The surface this antibody Fv covers on its target, a bacterial microcystin-dependent protein, has two main parts: a short helical stretch with an adjoining loop, and an aromatic-rich segment near the C-terminus. Every structure and every effect on binding described here is a computational prediction, not a measurement.

Target: MEPFLCEIKLFAGNYAPRGWAFCNGQILPISQYQAVFTILGYTYGGDGKTTFALPDLRGRVPIHTGASTGPRAREVRLGESSGSNDNTLTIGNLPKHNHPVFANNQQGTSGNPTDNFPANSGASDKEYTDNSNTSMNHHMTGLVGGDLPVNNMQPYLGLNFIIALYGEFPSHDQSYQP

Starting design: VH: QVQLQESGPGLVKPSETLSLTCTVSGFSISRYYLHWVRQAPGKGLEWLGVIWINGFTFYNTPFTSRLTISVDTSKNQFSLKLSSVTAADTAVYYCARSRELAFDHWGQGTLVTVSS VL: EIVLTQSPDFQSVTPKEKVTITCRASQSVYKLLHWYQQKPDQSPKLLIKHASQSVSGIPSRFSGSGSGTDFTLTINSLEAEDAATYYCQQAWSFPWTFGQGTKLEIK

The predicted pose of the binder on its target:
Amino acid sequence: MEPFLCEIKLFAGNYAPRGWAFCNGQILPISQYQAVFTILGYTYGGDGKTTFALPDLRGRVPIHTGASTGPRAREVRLGESSGSNDNTLTIGNLPKHNHPVFANNQQGTSGNPTDNFPANSGASDKEYTDNSNTSMNHHMTGLVGGDLPVNNMQPYLGLNFIIALYGEFPSHDQSYQP
Amino acid sequence: QVQLQESGPGLVKPSETLSLTCTVSGFSISRYYLHWVRQAPGKGLEWLGVIWINGFTFYNTPFTSRLTISVDTSKNQFSLKLSSVTAADTAVYYCARSRELAFDHWGQGTLVTVSS
Amino acid sequence: EIVLTQSPDFQSVTPKEKVTITCRASQSVYKLLHWYQQKPDQSPKLLIKHASQSVSGIPSRFSGSGSGTDFTLTINSLEAEDAATYYCQQAWSFPWTFGQGTKLEIK
Repeated sequence: MEPFLCEIKLFAGNYAPRGWAFCNGQILPISQYQAVFTILGYTYGGDGKTTFALPDLRGRVPIHTGASTGPRAREVRLGESSGSNDNTLTIGNLPKHNHPVFANNQQGTSGNPTDNFPANSGASDKEYTDNSNTSMNHHMTGLVGGDLPVNNMQPYLGLNFIIALYGEFPSHDQSYQP
Repeated sequence: QVQLQESGPGLVKPSETLSLTCTVSGFSISRYYLHWVRQAPGKGLEWLGVIWINGFTFYNTPFTSRLTISVDTSKNQFSLKLSSVTAADTAVYYCARSRELAFDHWGQGTLVTVSS
Repeated sequence: EIVLTQSPDFQSVTPKEKVTITCRASQSVYKLLHWYQQKPDQSPKLLIKHASQSVSGIPSRFSGSGSGTDFTLTINSLEAEDAATYYCQQAWSFPWTFGQGTKLEIK
């Protein structure tokens, strides 16, 4: 059965079959591929005059166009590409968290801070108060982390996407609205 | 009602420029390929060229040096200019639109005679 | 450029007979081949698009077939009003081209 022009399929071989091309964003001349251009237009690129582009699906997952539902719904337009292979964590996108400083409410046992916890210093020492007006040295809690990007790629298996450059033109019904 | 109507002079002198206008109604000129086709008396149809709203044009090989097709969206018109005409350019000239690559609507045609 | 060759150039036919007109392309045009009817002093009229698809307002006696390089227009039961010149046209590749035409006359 003849494919529809611009039909995209998965293909496990390492070469595009006759009449198909890989979806690698290739630039094609309108004069040689006007039937394909009638369907794709400049949706995936081109110079806006004599050339147009095929879809580029290298390293990308296709998704259905349209407005999704739910919280954070997004509209996906035909030909839109987005996303990144890595995410960079910043102060603004971390979950709220803290680190408790553990202490002992009983009488202290050592004058040496190395490997010890703060403790009760006795009746005449008033080392604590119920409010704050300054900060201790910020190095009192150590730094961790290397600020490296976090991988955003799911486990994947590479297959090729092929697009038909020849085949049956996908005609509209007269009742179809543009 | 989709309509296309050719207009322009019916007589053009040799070596001058043939100029025709196609006025369209009932559809947006920006959504279709627009074409010129001609037919010499007693002869077959000859495709001249096409224009798309973005200015893309393609002209049939014999006409690449002397044919210009242009569009005027404000007037809902597209036009043909053919320079350096000879008697061989005497023909009925049609404007047409294509939909899904087929000529679904044609103008009524206008005869242009090249004669001194 | 793709050359379309129609056969026959001319045919005189009896009403109610089946008429077949062929169009051969110099290279494959897949199914992007259309048929037009032109009566004297009239503009061409689209009869069949995409080799075999019907067009609204065209009598069902007109049908088309073929793909690749060999195409056929069939008129199953010819009527007097079908006397006209018939053209095939390819839209696979610029420049778009027409066949030379087939003139049908009524006996």

Numbering is sequential along each chain. Binder residues carry H: (heavy) or L: (light), and target residues have no prefix. At the start, both chains meet the stretch from Ile30 to Thr38, while the light chain and CDR-H3 cover Tyr166 to His172. Each mutant is made from, and compared with, the best design so far, the incumbent.

## Mutant 1: H:56 and L:30

H:p.Phe56Tyr/L:p.Tyr30Arg is predicted to bind worse. In the incumbent, H:Phe56 of CDR-H2 lies against Ile30, Lys49 and Thr50, and L:Tyr30 of CDR-L1 against Tyr166. One ring gains a hydroxyl and the other gives way to a flexible cation. The mutant cannot be placed reliably on the target, and the two effects cannot be separated.

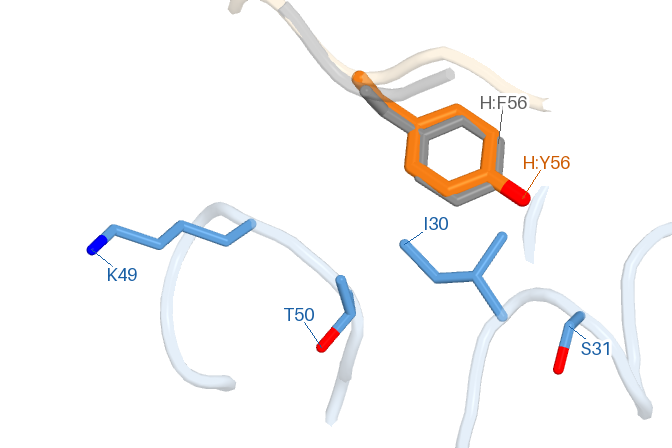
H:p.Phe56Tyr beside Ile30, Ser31, Lys49 and Thr50, with the old side chain gray, the new one orange and target residues blue. In every panel, a dashed line is a polar contact in that particular model; the description keeps to bonds found in a majority of the models.

## Mutant 2: H:31

H:p.Arg31Ser leaves predicted affinity about the same. Neither side chain at this CDR-H1 position makes a lasting contact, which probably explains why the charge is dispensable. The incumbent stays.

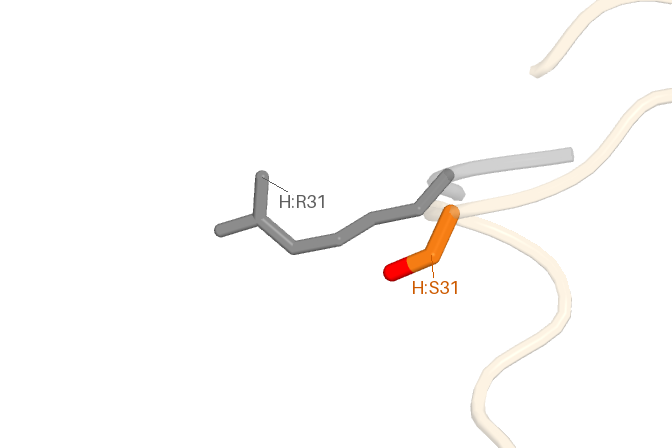
H:p.Arg31Ser, with no target residue near enough to draw.

## Mutant 3: L:94

With L:p.Phe94Thr, predicted affinity falls sharply. The phenyl ring in CDR-L3 rests on Ser31 and Gln34, and with threonine no dependable complex emerges. A short, polar, branched side chain probably cannot cover that helical surface.

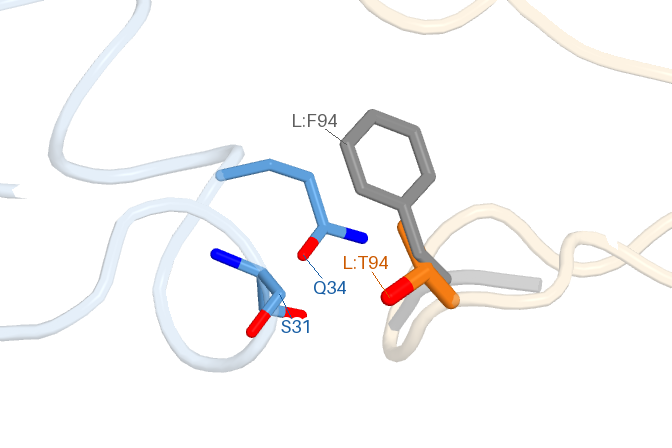
L:p.Phe94Thr overlaid on the earlier pose, with Ser31 and Gln34.

## Mutant 4: L:91 and L:94

L:p.Ala91Ser/L:p.Phe94Leu is predicted to bind better and becomes the incumbent. L:Ser91 keeps alanine's backbone hydrogen bond to Gln34, and L:Leu94 still covers Ser31 and Gln34, suggesting that nonpolar bulk suffices without a ring. Elsewhere, H:Asn54 gains a hydrogen bond to the Lys49 backbone. Neither mutation can be credited alone.

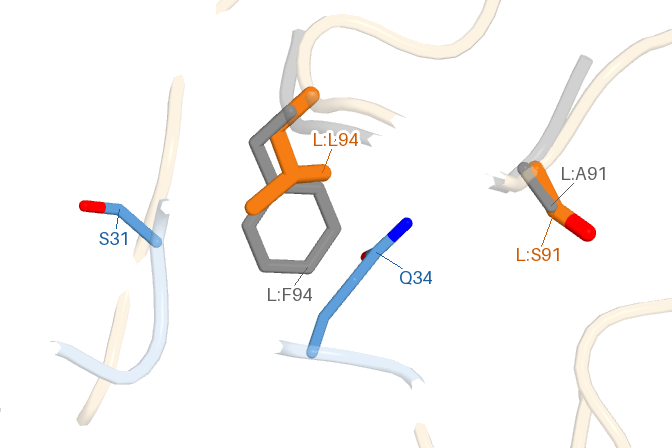
L:p.Ala91Ser/L:p.Phe94Leu beside Ser31 and Gln34.

## Mutant 5: L:93

L:p.Ser93Ala is predicted to improve binding and is carried forward. This CDR-L3 residue only grazes Gln34, with or without its hydroxyl, so the contacts do not explain the gain.

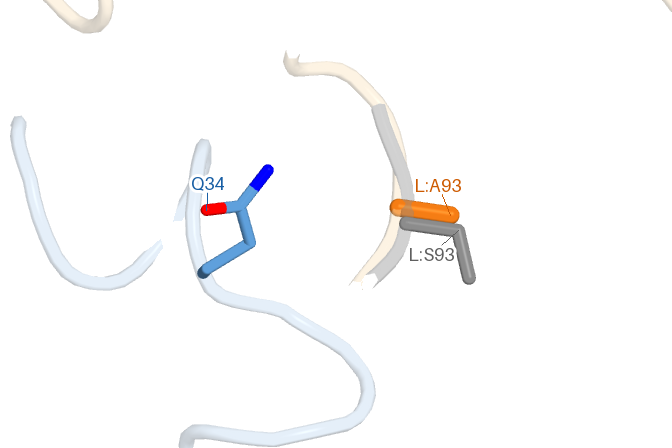
L:p.Ser93Ala next to Gln34.

## Mutant 6: H:56 and L:30

H:p.Phe56Val/L:p.Tyr30His scores below the incumbent. There, H:Phe56 lies against Ile30, Ser31 and Thr50, whereas valine meets Lys49 and Thr50, leaving the helix. L:Tyr30 covers Glu2, Tyr166 and Gly167, whereas histidine merely brushes Glu2 and Tyr166. H:Leu101 gains contact with Gln34, and H:Asn54 loses Tyr42. Both replacements are smaller, and either could be responsible.

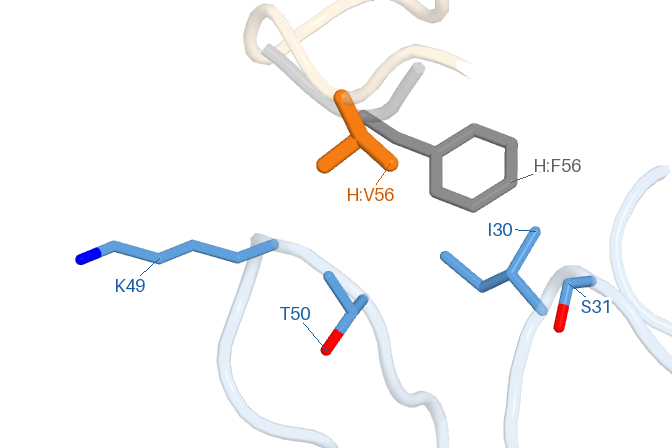
H:p.Phe56Val among Ile30, Ser31, Lys49 and Thr50.

## Mutant 7: H:100

H:p.Glu100Arg is predicted to bind far more weakly. The CDR-H3 glutamate leans on Phe169 and hydrogen-bonds to His172. Arginine keeps the Phe169 contact but bonds to the Pro170 backbone instead, and the binder shifts. H:Leu101 trades Thr38 for Gln34, H:Phe56 loses Ser31, and L:Tyr30 loses Glu2. A longer side chain of opposite charge apparently disturbs the fit well beyond its own site.

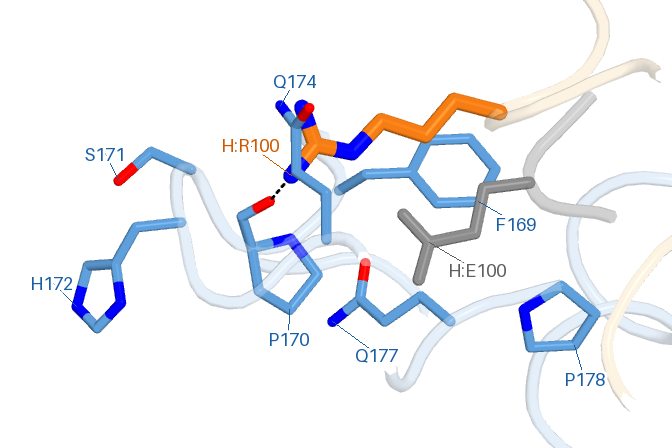
H:p.Glu100Arg with Phe169, Pro170, Ser171, His172, Gln174, Gln177 and Pro178.

## Mutant 8: L:32

L:p.Leu32Arg is predicted to impair binding severely. Leucine in CDR-L1 offers Phe169 a nonpolar surface, and the arginine mutant has no trustworthy placement. The likely difficulty is fitting a long, charged group where a compact hydrocarbon meets that residue.

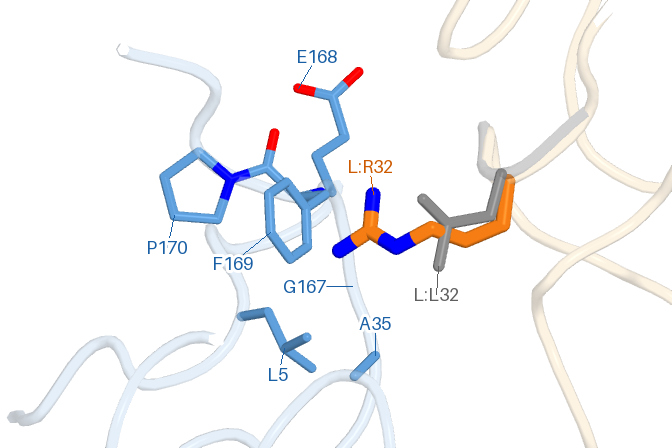
L:p.Leu32Arg overlaid on the earlier pose, with Leu5, Ala35 and Gly167 through Pro170.

## Mutant 9: L:91

After L:p.Ser91Thr, predicted affinity falls steeply. Serine bonds to Gln34 through its backbone, but the mutant's position is too uncertain to assign contacts. Since alanine and serine both fit here, threonine's branch may crowd the loop.

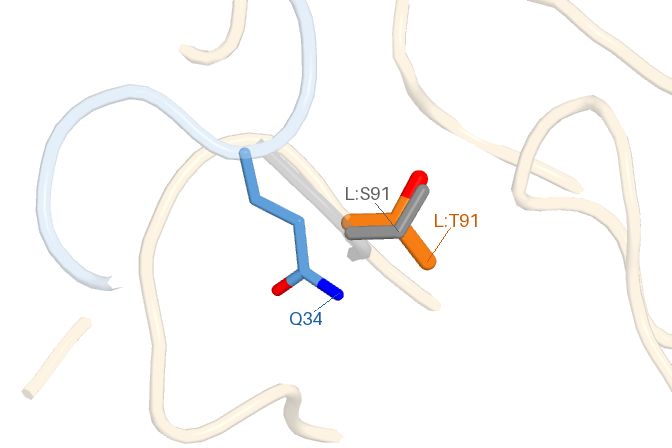
L:p.Ser91Thr beside Gln34.

## Mutant 10: H:100

H:p.Glu100Ile scores far below the incumbent. Isoleucine could in principle replace glutamate's contact with Phe169, but its side chain cannot hydrogen-bond to His172, and no convincing complex results. Together with the arginine mutant, this suggests that the site favors an acidic hydrogen-bond acceptor.

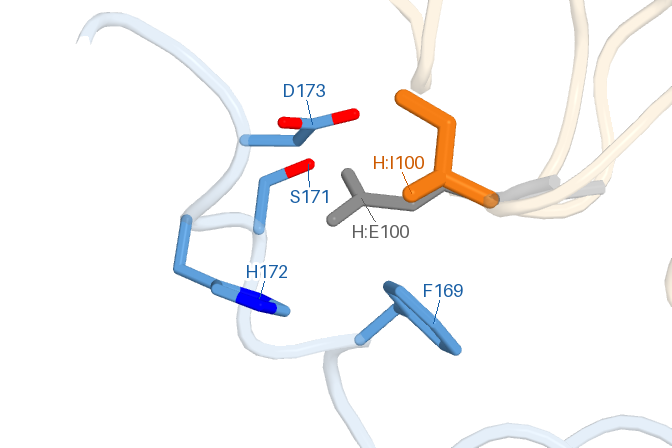
H:p.Glu100Ile overlaid on the earlier pose, with Phe169, Ser171, His172 and Asp173.

## Mutant 11: L:30

L:p.Tyr30Leu is predicted to bind much worse. Tyrosine spans Glu2, Tyr166 and Gly167, while leucine reaches only Tyr166. The neighboring L:Lys31 loses Glu168, H:Phe56 loses Ser31, and H:Leu101 loses Thr38. Hydrophobicity alone seems insufficient: a broad ring appears to bridge these target loops, consistent with histidine's faint contacts earlier.

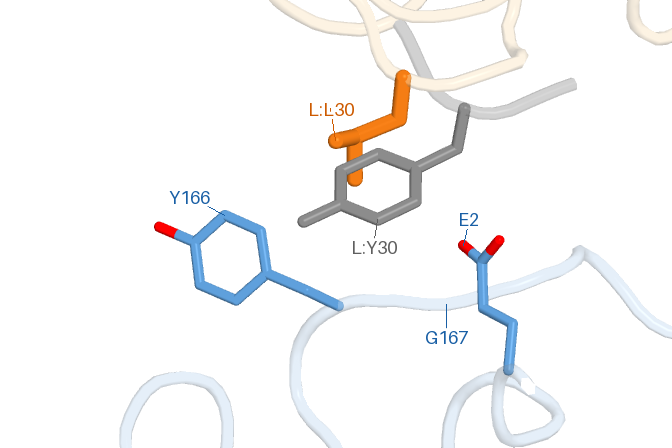
L:p.Tyr30Leu facing Glu2, Tyr166 and Gly167.

## Mutant 12: L:91

With L:p.Ser91Gly, the design is predicted to bind more weakly. The backbone hydrogen bond to Gln34 fades to a glancing contact. H:Trp52 also loses Phe37, H:Leu101 loses Thr38, and H:Glu100 loses its bond to His172. Glycine may make the loop too flexible, so even a backbone contact can depend on the side chain.

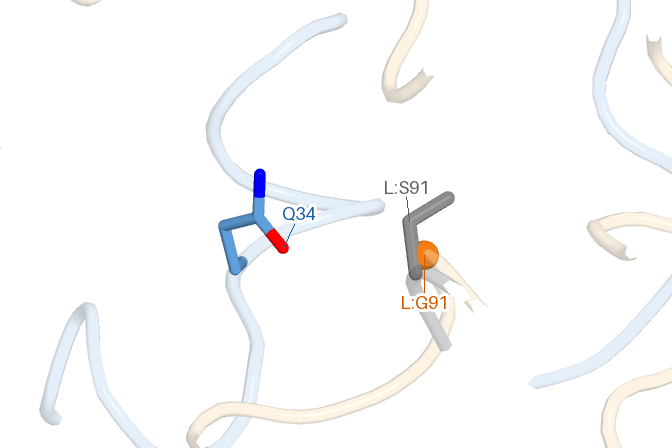
L:p.Ser91Gly near Gln34.

## Mutant 13: H:33

H:p.Tyr33Glu is predicted to impair binding. The CDR-H1 tyrosine sits against Phe37 and hydrogen-bonds to Thr38, whereas glutamate holds no persistent contact. H:Phe56 also parts from Ser31, and L:Lys31 from Glu168. A carboxylate presumably cannot replace a ring and hydroxyl on this partly nonpolar helix.

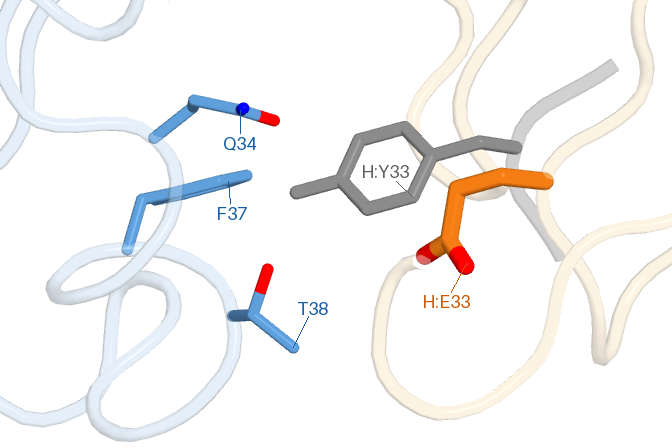
H:p.Tyr33Glu with Gln34, Phe37 and Thr38.

## Mutant 14: L:50

L:p.His50Val makes predicted affinity fall greatly. Histidine in CDR-L2 touches Phe169 and hydrogen-bonds to Ser171, while the valine mutant finds no well-defined position. Valine is shorter and has no polar group, so it probably serves neither role well.

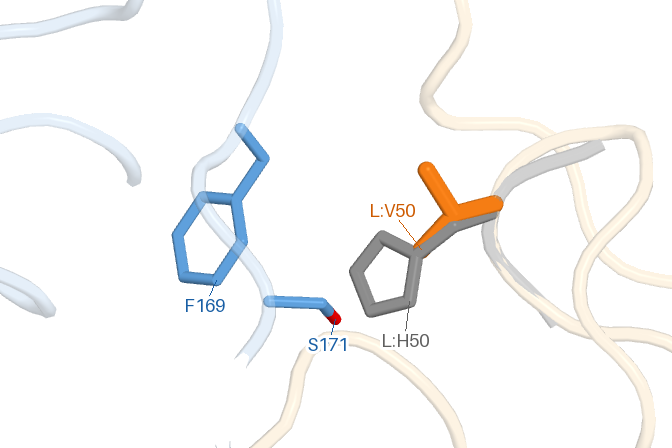
L:p.His50Val overlaid on the earlier pose, with Phe169 and Ser171.

## Mutant 15: H:99

H:p.Arg99Gln scores about level with the incumbent and is not kept. The CDR-H3 arginine only skims Thr38, and glutamine makes no regular contact. Although H:Trp52 loses touch with Phe37, the charge at H:99 seems to matter little.

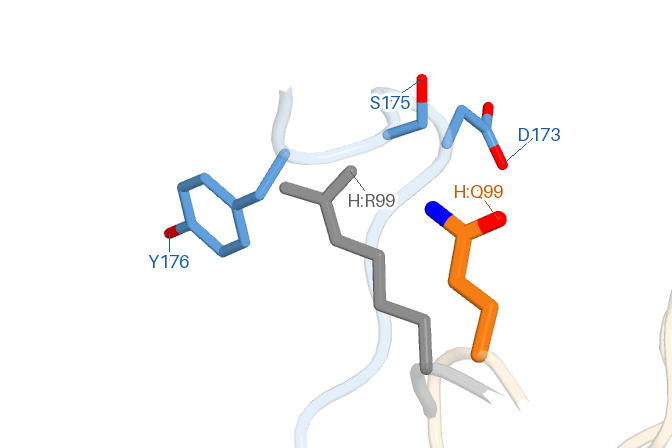
H:p.Arg99Gln with Asp173, Ser175 and Tyr176.

## Mutant 16: H:52

H:p.Trp52Tyr is predicted to bind more tightly and becomes the incumbent. Both rings at this CDR-H2 position rest against Phe37. The smaller one may fit more comfortably, but the unchanged contact leaves the reason open.

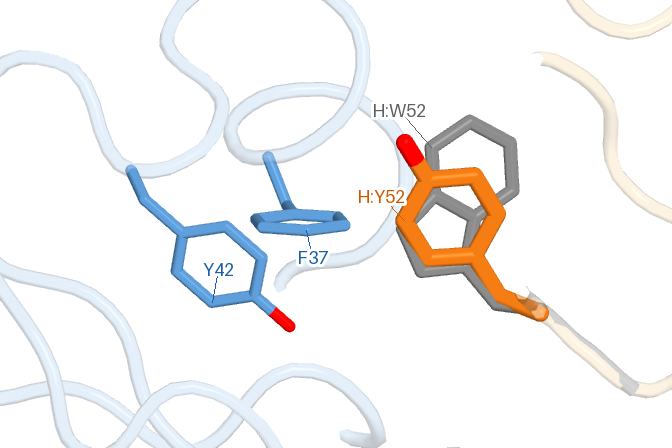
H:p.Trp52Tyr beside Phe37 and Tyr42.

## Mutant 17: L:32 and L:94

L:p.Leu32Pro/L:p.Leu94Thr is predicted to bind far worse. In the incumbent, L:Leu32 meets Phe169 and L:Leu94 covers Ser31 and Gln34; the mutant yields no reliable arrangement. Proline may distort CDR-L1, and threonine at L:94 is already unfavorable alone in the starting design, but their shares here are unknown.

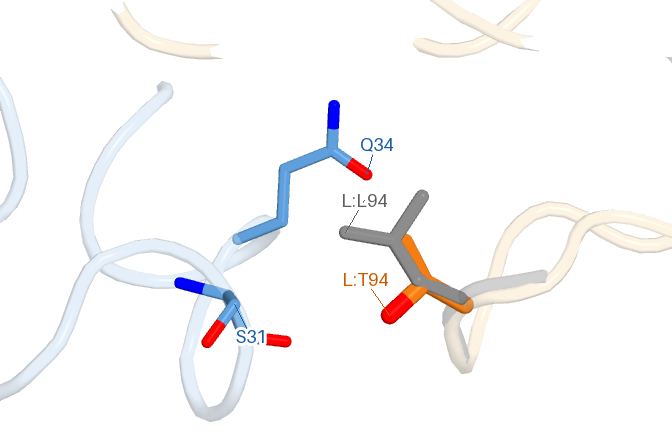
L:p.Leu94Thr overlaid on the earlier pose, with Ser31 and Gln34.

## What the predictions favor

The best design is mutant 16, which carries H:p.Trp52Tyr/L:p.Ala91Ser/L:p.Ser93Ala/L:p.Phe94Leu. It is predicted to bind far better than the start, with moderate confidence in its modelled interface.

Final design: VH: QVQLQESGPGLVKPSETLSLTCTVSGFSISRYYLHWVRQAPGKGLEWLGVIYINGFTFYNTPFTSRLTISVDTSKNQFSLKLSSVTAADTAVYYCARSRELAFDHWGQGTLVTVSS VL: EIVLTQSPDFQSVTPKEKVTITCRASQSVYKLLHWYQQKPDQSPKLLIKHASQSVSGIPSRFSGSGSGTDFTLTINSLEAEDAATYYCQQSWALPWTFGQGTKLEIK

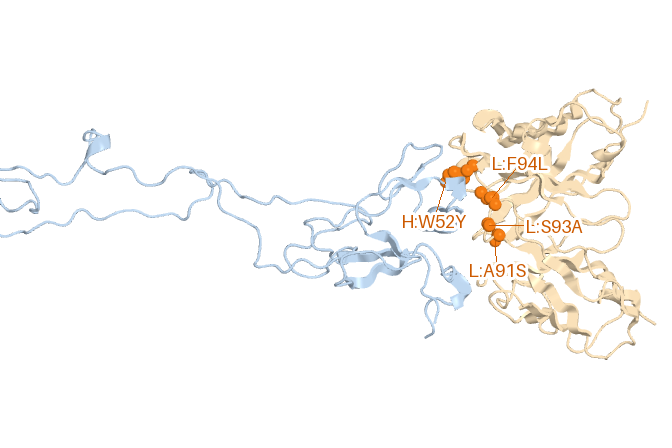
The final complex, with the target pale blue, the binder pale orange and side chains that differ from the start as orange spheres.

On the helical stretch, the predictions favor tyrosine at H:33 for Thr38, tyrosine over tryptophan at H:52 for Phe37, and a sizeable nonpolar residue at L:94 over Ser31 and Gln34. Nearby, they prefer alanine to serine at L:93, and a small, unbranched side chain at L:91, although the backbone bond from L:91 to Gln34 is not evident in the final model.

On the C-terminal segment, they favor surrounding Phe169 with leucine at L:32, histidine at L:50 and glutamate at H:100, which also bonds to His172. A broad tyrosine at L:30 covers Glu2, Tyr166 and Gly167.

Other contacts complete the modelled interface but are never tested alone. H:Phe56 and H:Phe58 flank Ser31, H:Leu101 links Ala35 and Thr38 with Phe169, and L:Trp92 covers Leu5 and Tyr166. L:Lys31 forms a salt bridge with Glu168, and L:Gln53 bonds to Ser171.

The predictions argue against a new charge on the packing surfaces at H:33 and L:32, threonine at L:91 or L:94, glycine at L:91, arginine or isoleucine at H:100, and smaller aliphatic substitutes for the rings at L:30 and L:50. They favor modest changes of size and shape that preserve contact with both parts of the target surface.